# Side-chain replacements in a minibinder against 5-carboxymethyl-2-hydroxymuconate isomerase

The target was a 5-carboxymethyl-2-hydroxymuconate isomerase from Actinomycetota. The site was largely helical, centered on a helix rich in alanine and serine and the segment following it. Every structure and every effect on binding described here was a computational prediction, not an experimental measurement.

Target sequence: MPHIVVEYSANLEDHIDIAVVLESLHSAAASHSSVPLAGLRTRAMKREQYLVANGDPRNMFVAVVARLNGERGRESLLQIRDLLAEACSKVLGPIQQREPVAVSVEVQAIEPAMRINDNSIRDHHEELR

Starting minibinder, 63 residues: MESPEERKRRLARELIRGIKLDDLIDAIRTGAEPEAIRNLAILVAMAVRRNARAERREREARQ

Here is the predicted structure of the unmutated complex.
Amino acid sequence: MPHIVVEYSANLEDHIDIAVVLESLHSAAASHSSVPLAGLRTRAMKREQYLVANGDPRNMFVAVVARLNGERGRESLLQIRDLLAEACSKVLGPIQQREPVAVSVEVQAIEPAMRINDNSIRDHHEELR
Amino acid sequence: MESPEERKRRLARELIRGIKLDDLIDAIRTGAEPEAIRNLAILVAMAVRRNARAERREREARQ
Repeated sequence: MPHIVVEYSANLEDHIDIAVVLESLHSAAASHSSVPLAGLRTRAMKREQYLVANGDPRNMFVAVVARLNGERGRESLLQIRDLLAEACSKVLGPIQQREPVAVSVEVQAIEPAMRINDNSIRDHHEELR
Repeated sequence: MESPEERKRRLARELIRGIKLDDLIDAIRTGAEPEAIRNLAILVAMAVRRNARAERREREARQ
């Protein structure tokens, strides 16, 4: 069930292919033992309209939100938060040295009773069974 | 001859594969749980397959 959503300012694409960010986050999340790969879904939402800080159009943002199974406990959630933040630092850090980029990572604990999963991905891939 | 656009796509694919490989290697070195190592190995294998298919497609398009 883990969902990783990246909202980002369109001007970021002048500096990096968003696929690099998505793949880095997906890999980082998958490296945690509490994250089922078959349920892991990582996606981006490009924002064409935005204001960041003082409004300078050079300013960029990347906001990462991970919705995670709350049953894993606080320690697991914080560990995943840190893995995602490290992944962001690896691929966005070099850009932040030269350009004004606001990067945030947060995790949201989802109560299992509030969701329904209807996922057949595992059933269609031998390596995920 | 590889175009500038093809070169950008190739470098991105190589960077992504490198990130996934590094994550797998780090997990093994730090003694991560077997399921985590398995997940990362799957991601590496998929990246390798996608890169090979992309390289073939771009080479064939140049012919």

Each step made one replacement in the template, meaning the best design up to that point, and was judged against it.

## The two binder helices and their connecting loop

The first step, I16N, replaced an isoleucine in binder helix 1 that lay against target Val20 and Glu23. The modelled interface deteriorated, and the replacement was dropped. The variant could not be placed reliably, possibly because a polar amide made a poor partner for the valine.

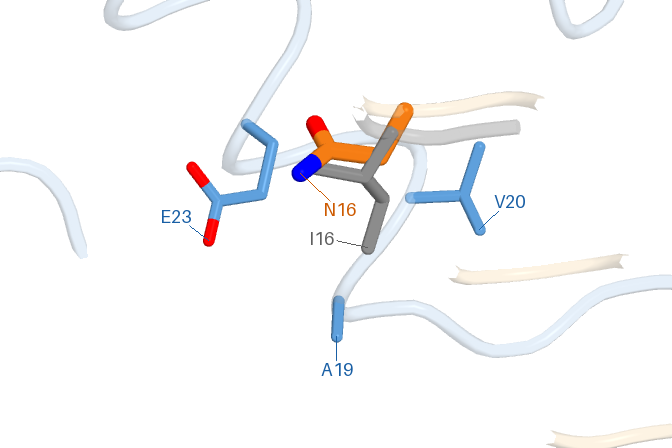
I16N near target Ala19, Val20 and Glu23, with the old side chain in gray, the new one in orange and target residues in blue. Each close-up shows one of several predicted models, with close polar atoms joined by dashes; the text goes by what most predictions agree on, which may be fewer bonds.

In the binder's loop, E33F replaced a glutamate that rested on target Ser33. The calculation disfavored it and gave no dependable binding geometry. A small polar serine probably offered little surface for burying a phenyl ring.

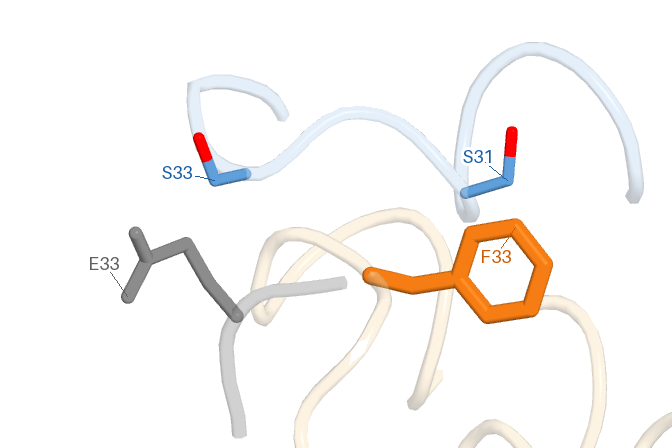
E33F laid onto the template's pose, beside target Ser31 and Ser33.

A47V enlarged a helix 2 alanine that had no consistent contact with the target. The result was a predicted gain, and the variant became the template. The valine also made no lasting contact, but binder Lys20 gained a hydrogen bond to the backbone of target Glu23, while binder Leu40 lost target Ala30. The benefit was presumably indirect.

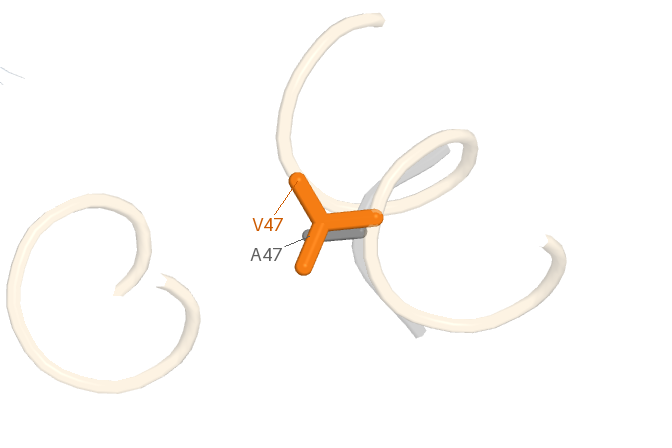
A47V, with no target residue close enough to be drawn.

Binder Leu40, in helix 2, sat against target Ser27 and Ser31 when L40M was tried. This replacement was expected to hurt and was not kept. Methionine met the same serines, and binder Asp23 gained a salt bridge to target Lys90, so the contacts did not explain the loss.

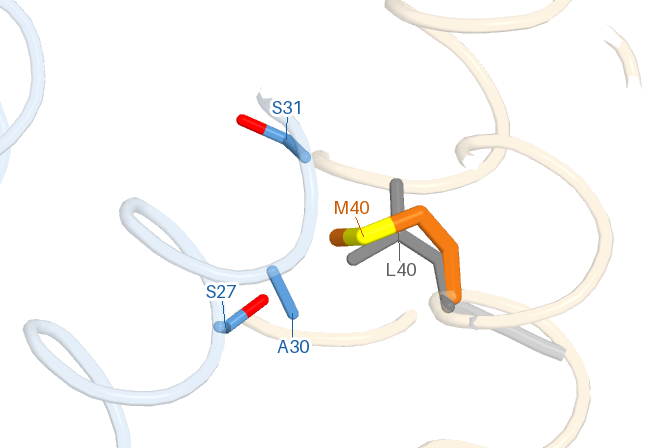
L40M beside target Ser27, Ala30 and Ser31.

E33P placed proline where the loop glutamate met target Ser33. The prediction was essentially unchanged, and the template kept its glutamate. Proline preserved the contact, suggesting that the negative charge was dispensable.

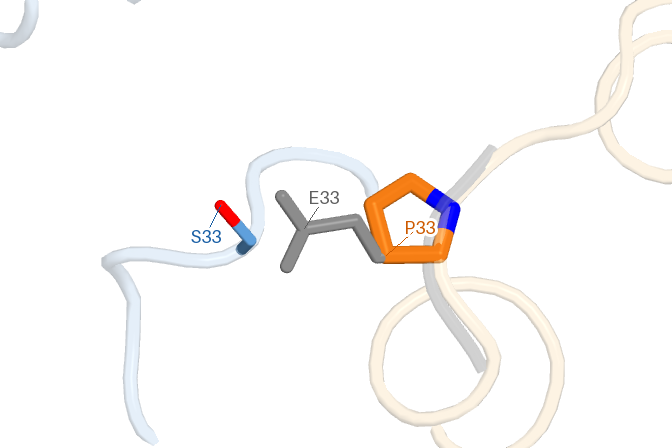
E33P next to target Ser33.

With L40T, threonine took the place of the leucine over target Ser27 and Ser31. A predicted loss followed, and the binder's placement became uncertain. Shorter, more polar and less suited to a helix, threonine may have failed to cover the same surface.

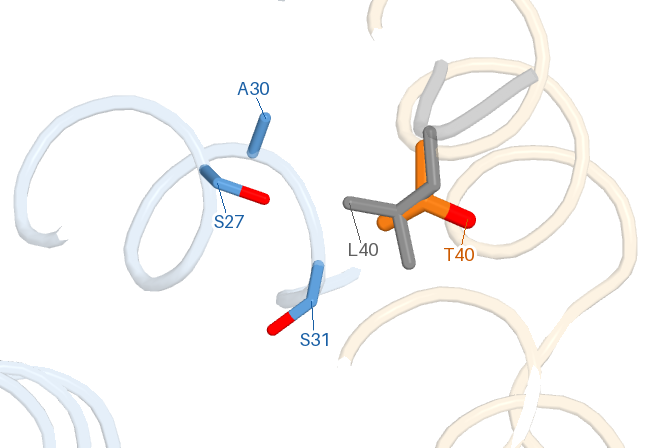
L40T with target Ser27, Ala30 and Ser31.

One helical turn along, L43Q altered a leucine in contact with target His26, Ser27 and Leu37. It was disfavored by the calculation, and no well-defined complex emerged. The amide probably matched the nonpolar surface of target Leu37 poorly.

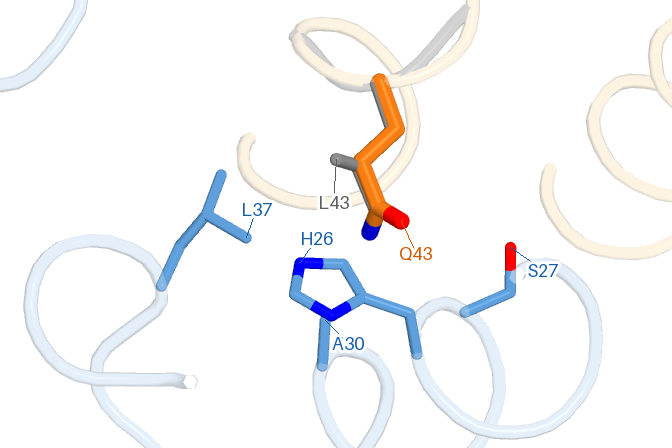
L43Q among target His26, Ser27, Ala30 and Leu37.

## The central target helix and its flanks

K20P removed a helix 1 lysine that lay along target Glu23, formed a salt bridge with it, and hydrogen-bonded to its backbone and to target Ser27. The modelled interface improved greatly, and the replacement was carried forward. Proline only grazed those two residues, but binder Ile19 gained contact with target Glu23, and binder Asp23 paired with target Lys90. Proline usually disrupts helices; here it may have adjusted helix 1 so that its neighbors fitted better, although the contacts hardly accounted for so large a gain.

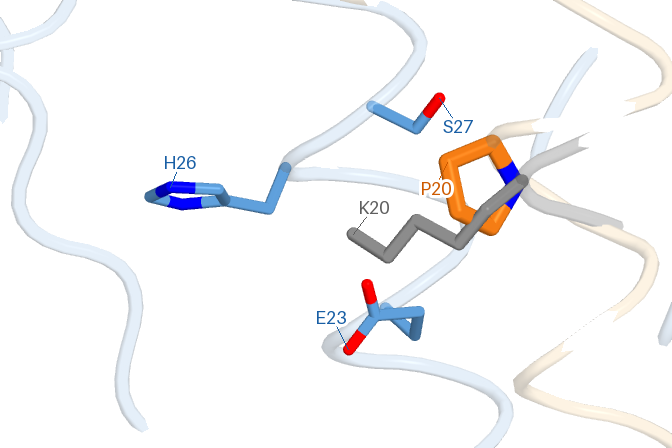
K20P facing target Glu23, His26 and Ser27.

M46I changed a helix 2 methionine that only brushed target Glu127. The predicted loss was large, so methionine stayed. Isoleucine made no persistent contact, while binder Arg38 gained a hydrogen bond to the backbone of target Arg129. These small changes left the outcome unexplained, though branching close to the backbone may have strained the helix.

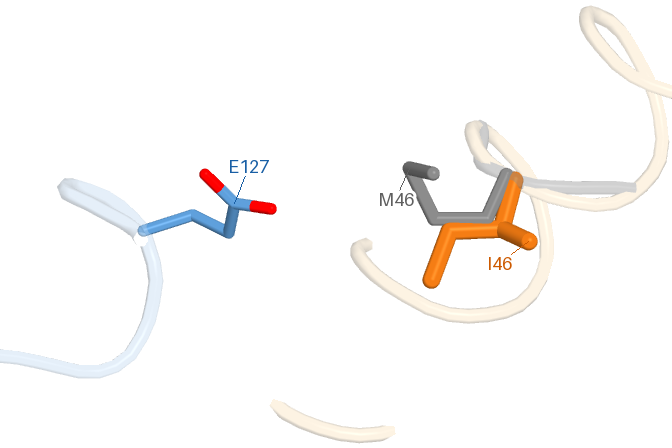
M46I near target Glu127.

D23W replaced the helix 1 aspartate that hydrogen-bonded to target Ser27 and formed a salt bridge with target Lys90. The calculation favored this variant, which became the template. Tryptophan reached target Ser27 and Ala28 on the central helix, and Leu83, Glu86, Ala87 and Lys90 on a neighboring one. Binder Asp26 took over the salt bridge, albeit near the like charge of target Glu86, and binder Leu43 lost target Ser27. Burial of the broad indole across both helices probably outweighed these costs.

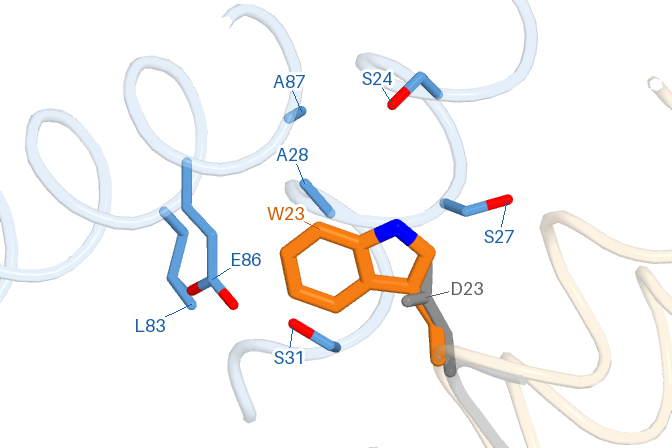
D23W with target Ser24, Ser27, Ala28, Ser31, Leu83, Glu86 and Ala87.

L43Y introduced tyrosine in place of the leucine that now touched target His26 and Leu37. The modelled interface deteriorated, and leucine was retained. Tyrosine kept both partners and added packing and a hydrogen bond with target Glu23, while further contacts appeared elsewhere, including one between binder Ala36 and target His32. The added contacts did not explain the loss, but the ring may have fitted less comfortably than leucine.

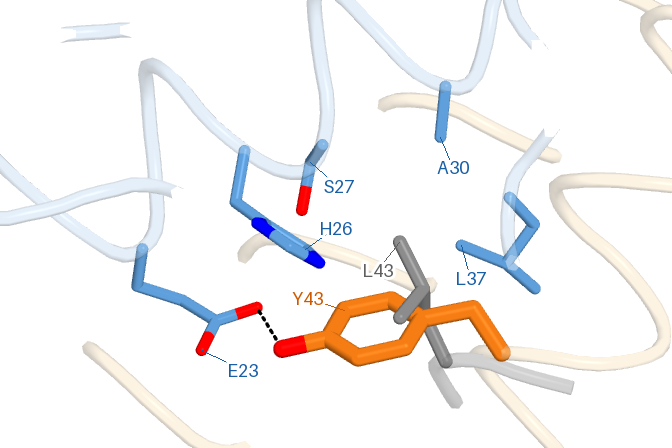
L43Y among target Glu23, His26, Ser27, Ala30 and Leu37.

The same leucine, against target His26 and Leu37, was next replaced in L43F. This was strongly disfavored by the calculation. Phenylalanine touched target Glu23 and His26 but not Leu37, and binder Ile19 exchanged target Glu23 for Val91. Lacking both tyrosine's hydrogen bond and its contact with target Leu37, this ring may have had less to offset its bulk.

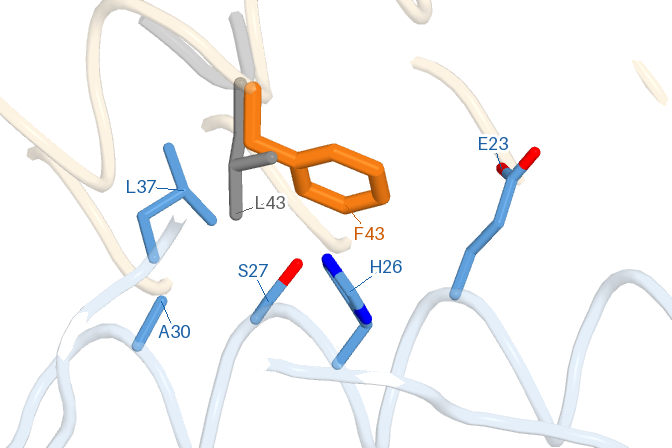
L43F among target Glu23, His26, Ser27, Ala30 and Leu37.

L40Y put an aromatic ring where leucine met target Ser27 and Ser31. It was expected to hurt considerably, and the complex could not be modelled with confidence. Together with the methionine and threonine results, this suggested a close fit that suited leucine's size and shape.

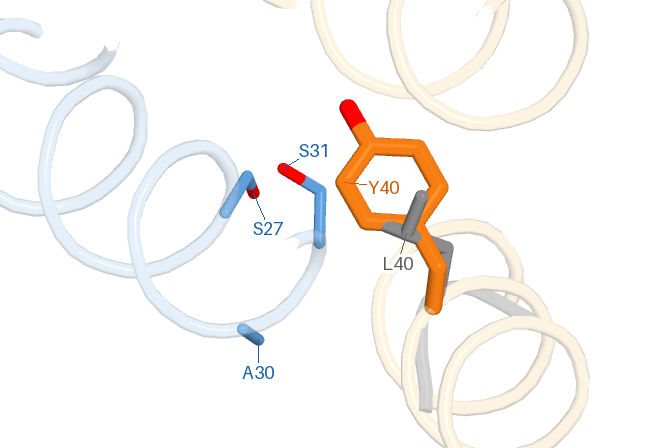
L40Y beside target Ser27, Ala30 and Ser31.

In helix 1, I19R replaced an isoleucine lying against target Glu23 and Ser24. The step gave a predicted loss and was not adopted. Arginine formed a salt bridge with target Glu23, binder Arg17 and Asp22 engaged target Lys90, and the backbone of binder Gly18 hydrogen-bonded to target Ser24. However, binder Ala12, Leu15 and Ile16 lost their respective contacts with target Asp17, Val20 and Ala19. The new, mostly polar interactions apparently did not repay that packing.

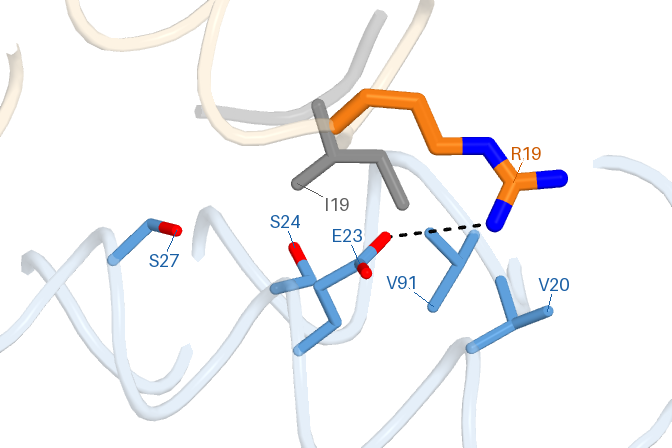
I19R with target Val20, Glu23, Ser24, Ser27 and Val91.

## The start of helix 2 and the adjoining loop

R38Q replaced a helix 2 arginine that hydrogen-bonded to the backbone of target Glu127. The calculation showed no clear preference, so the template stood. Glutamine made only glancing contact with that residue, implying that the hydrogen bond contributed little.

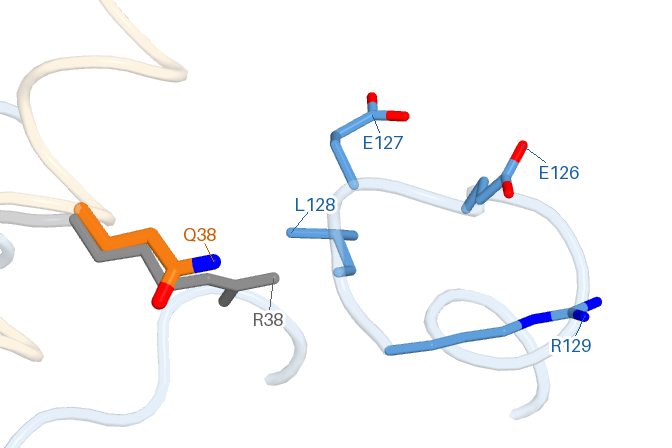
R38Q near target Glu126, Glu127, Leu128 and Arg129.

E33I exchanged the loop glutamate beside target Ser33 for isoleucine. The modelled interface deteriorated sharply, and the binder's position was unresolved. Since phenylalanine was also disfavored while proline was tolerated, bulky hydrophobic residues may have suited this loop's shape or exposure poorly.

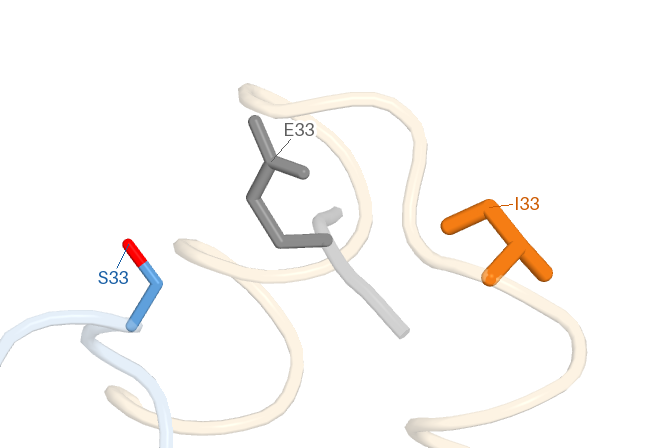
E33I laid onto the template's pose, next to target Ser33.

## The interface as a whole

The best design combined A47V, K20P and D23W, and the calculation strongly favored it over the starting minibinder. Its interface was predicted with confidence.

Final sequence: MESPEERKRRLARELIRGIPLDWLIDAIRTGAEPEAIRNLAILVAMVVRRNARAERREREARQ

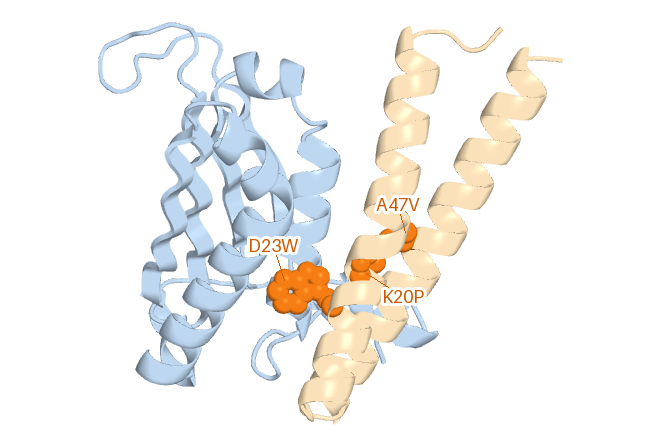
The final complex, with the target in pale blue, the binder in pale orange and the side chains that differ from the start as orange spheres.

The predictions favored a binder that laid well-fitted nonpolar side chains along the target's central helix. In binder helix 1, these were Ile16 over target Ala19, Val20 and Glu23, Ile19 over target Glu23 and Ser24, and Trp23 spanning from target Ser27 and Ala28 to the helix bearing Leu83 and Ala87. In binder helix 2, leucine was preferred to every alternative tried at position 40, against target Ser27 and Ser31, and at position 43, against target His26 and Leu37. Binder Pro20, Met46 and Val47 were favored despite little or no direct contact. Binder Asn39, hydrogen-bonded to the backbone of target Val35, and binder Arg50, paired with target Glu23, supplied polar contacts whose importance was not tested.

The calculation tolerated proline at binder position 33 and glutamine at 38. It argued against polar or charged replacements at 16, 19, 40 and 43, aromatic rings at 40 and 43, bulky hydrophobic residues at 33, and isoleucine at 46. Extra hydrogen bonds or salt bridges were not in themselves enough for a predicted gain.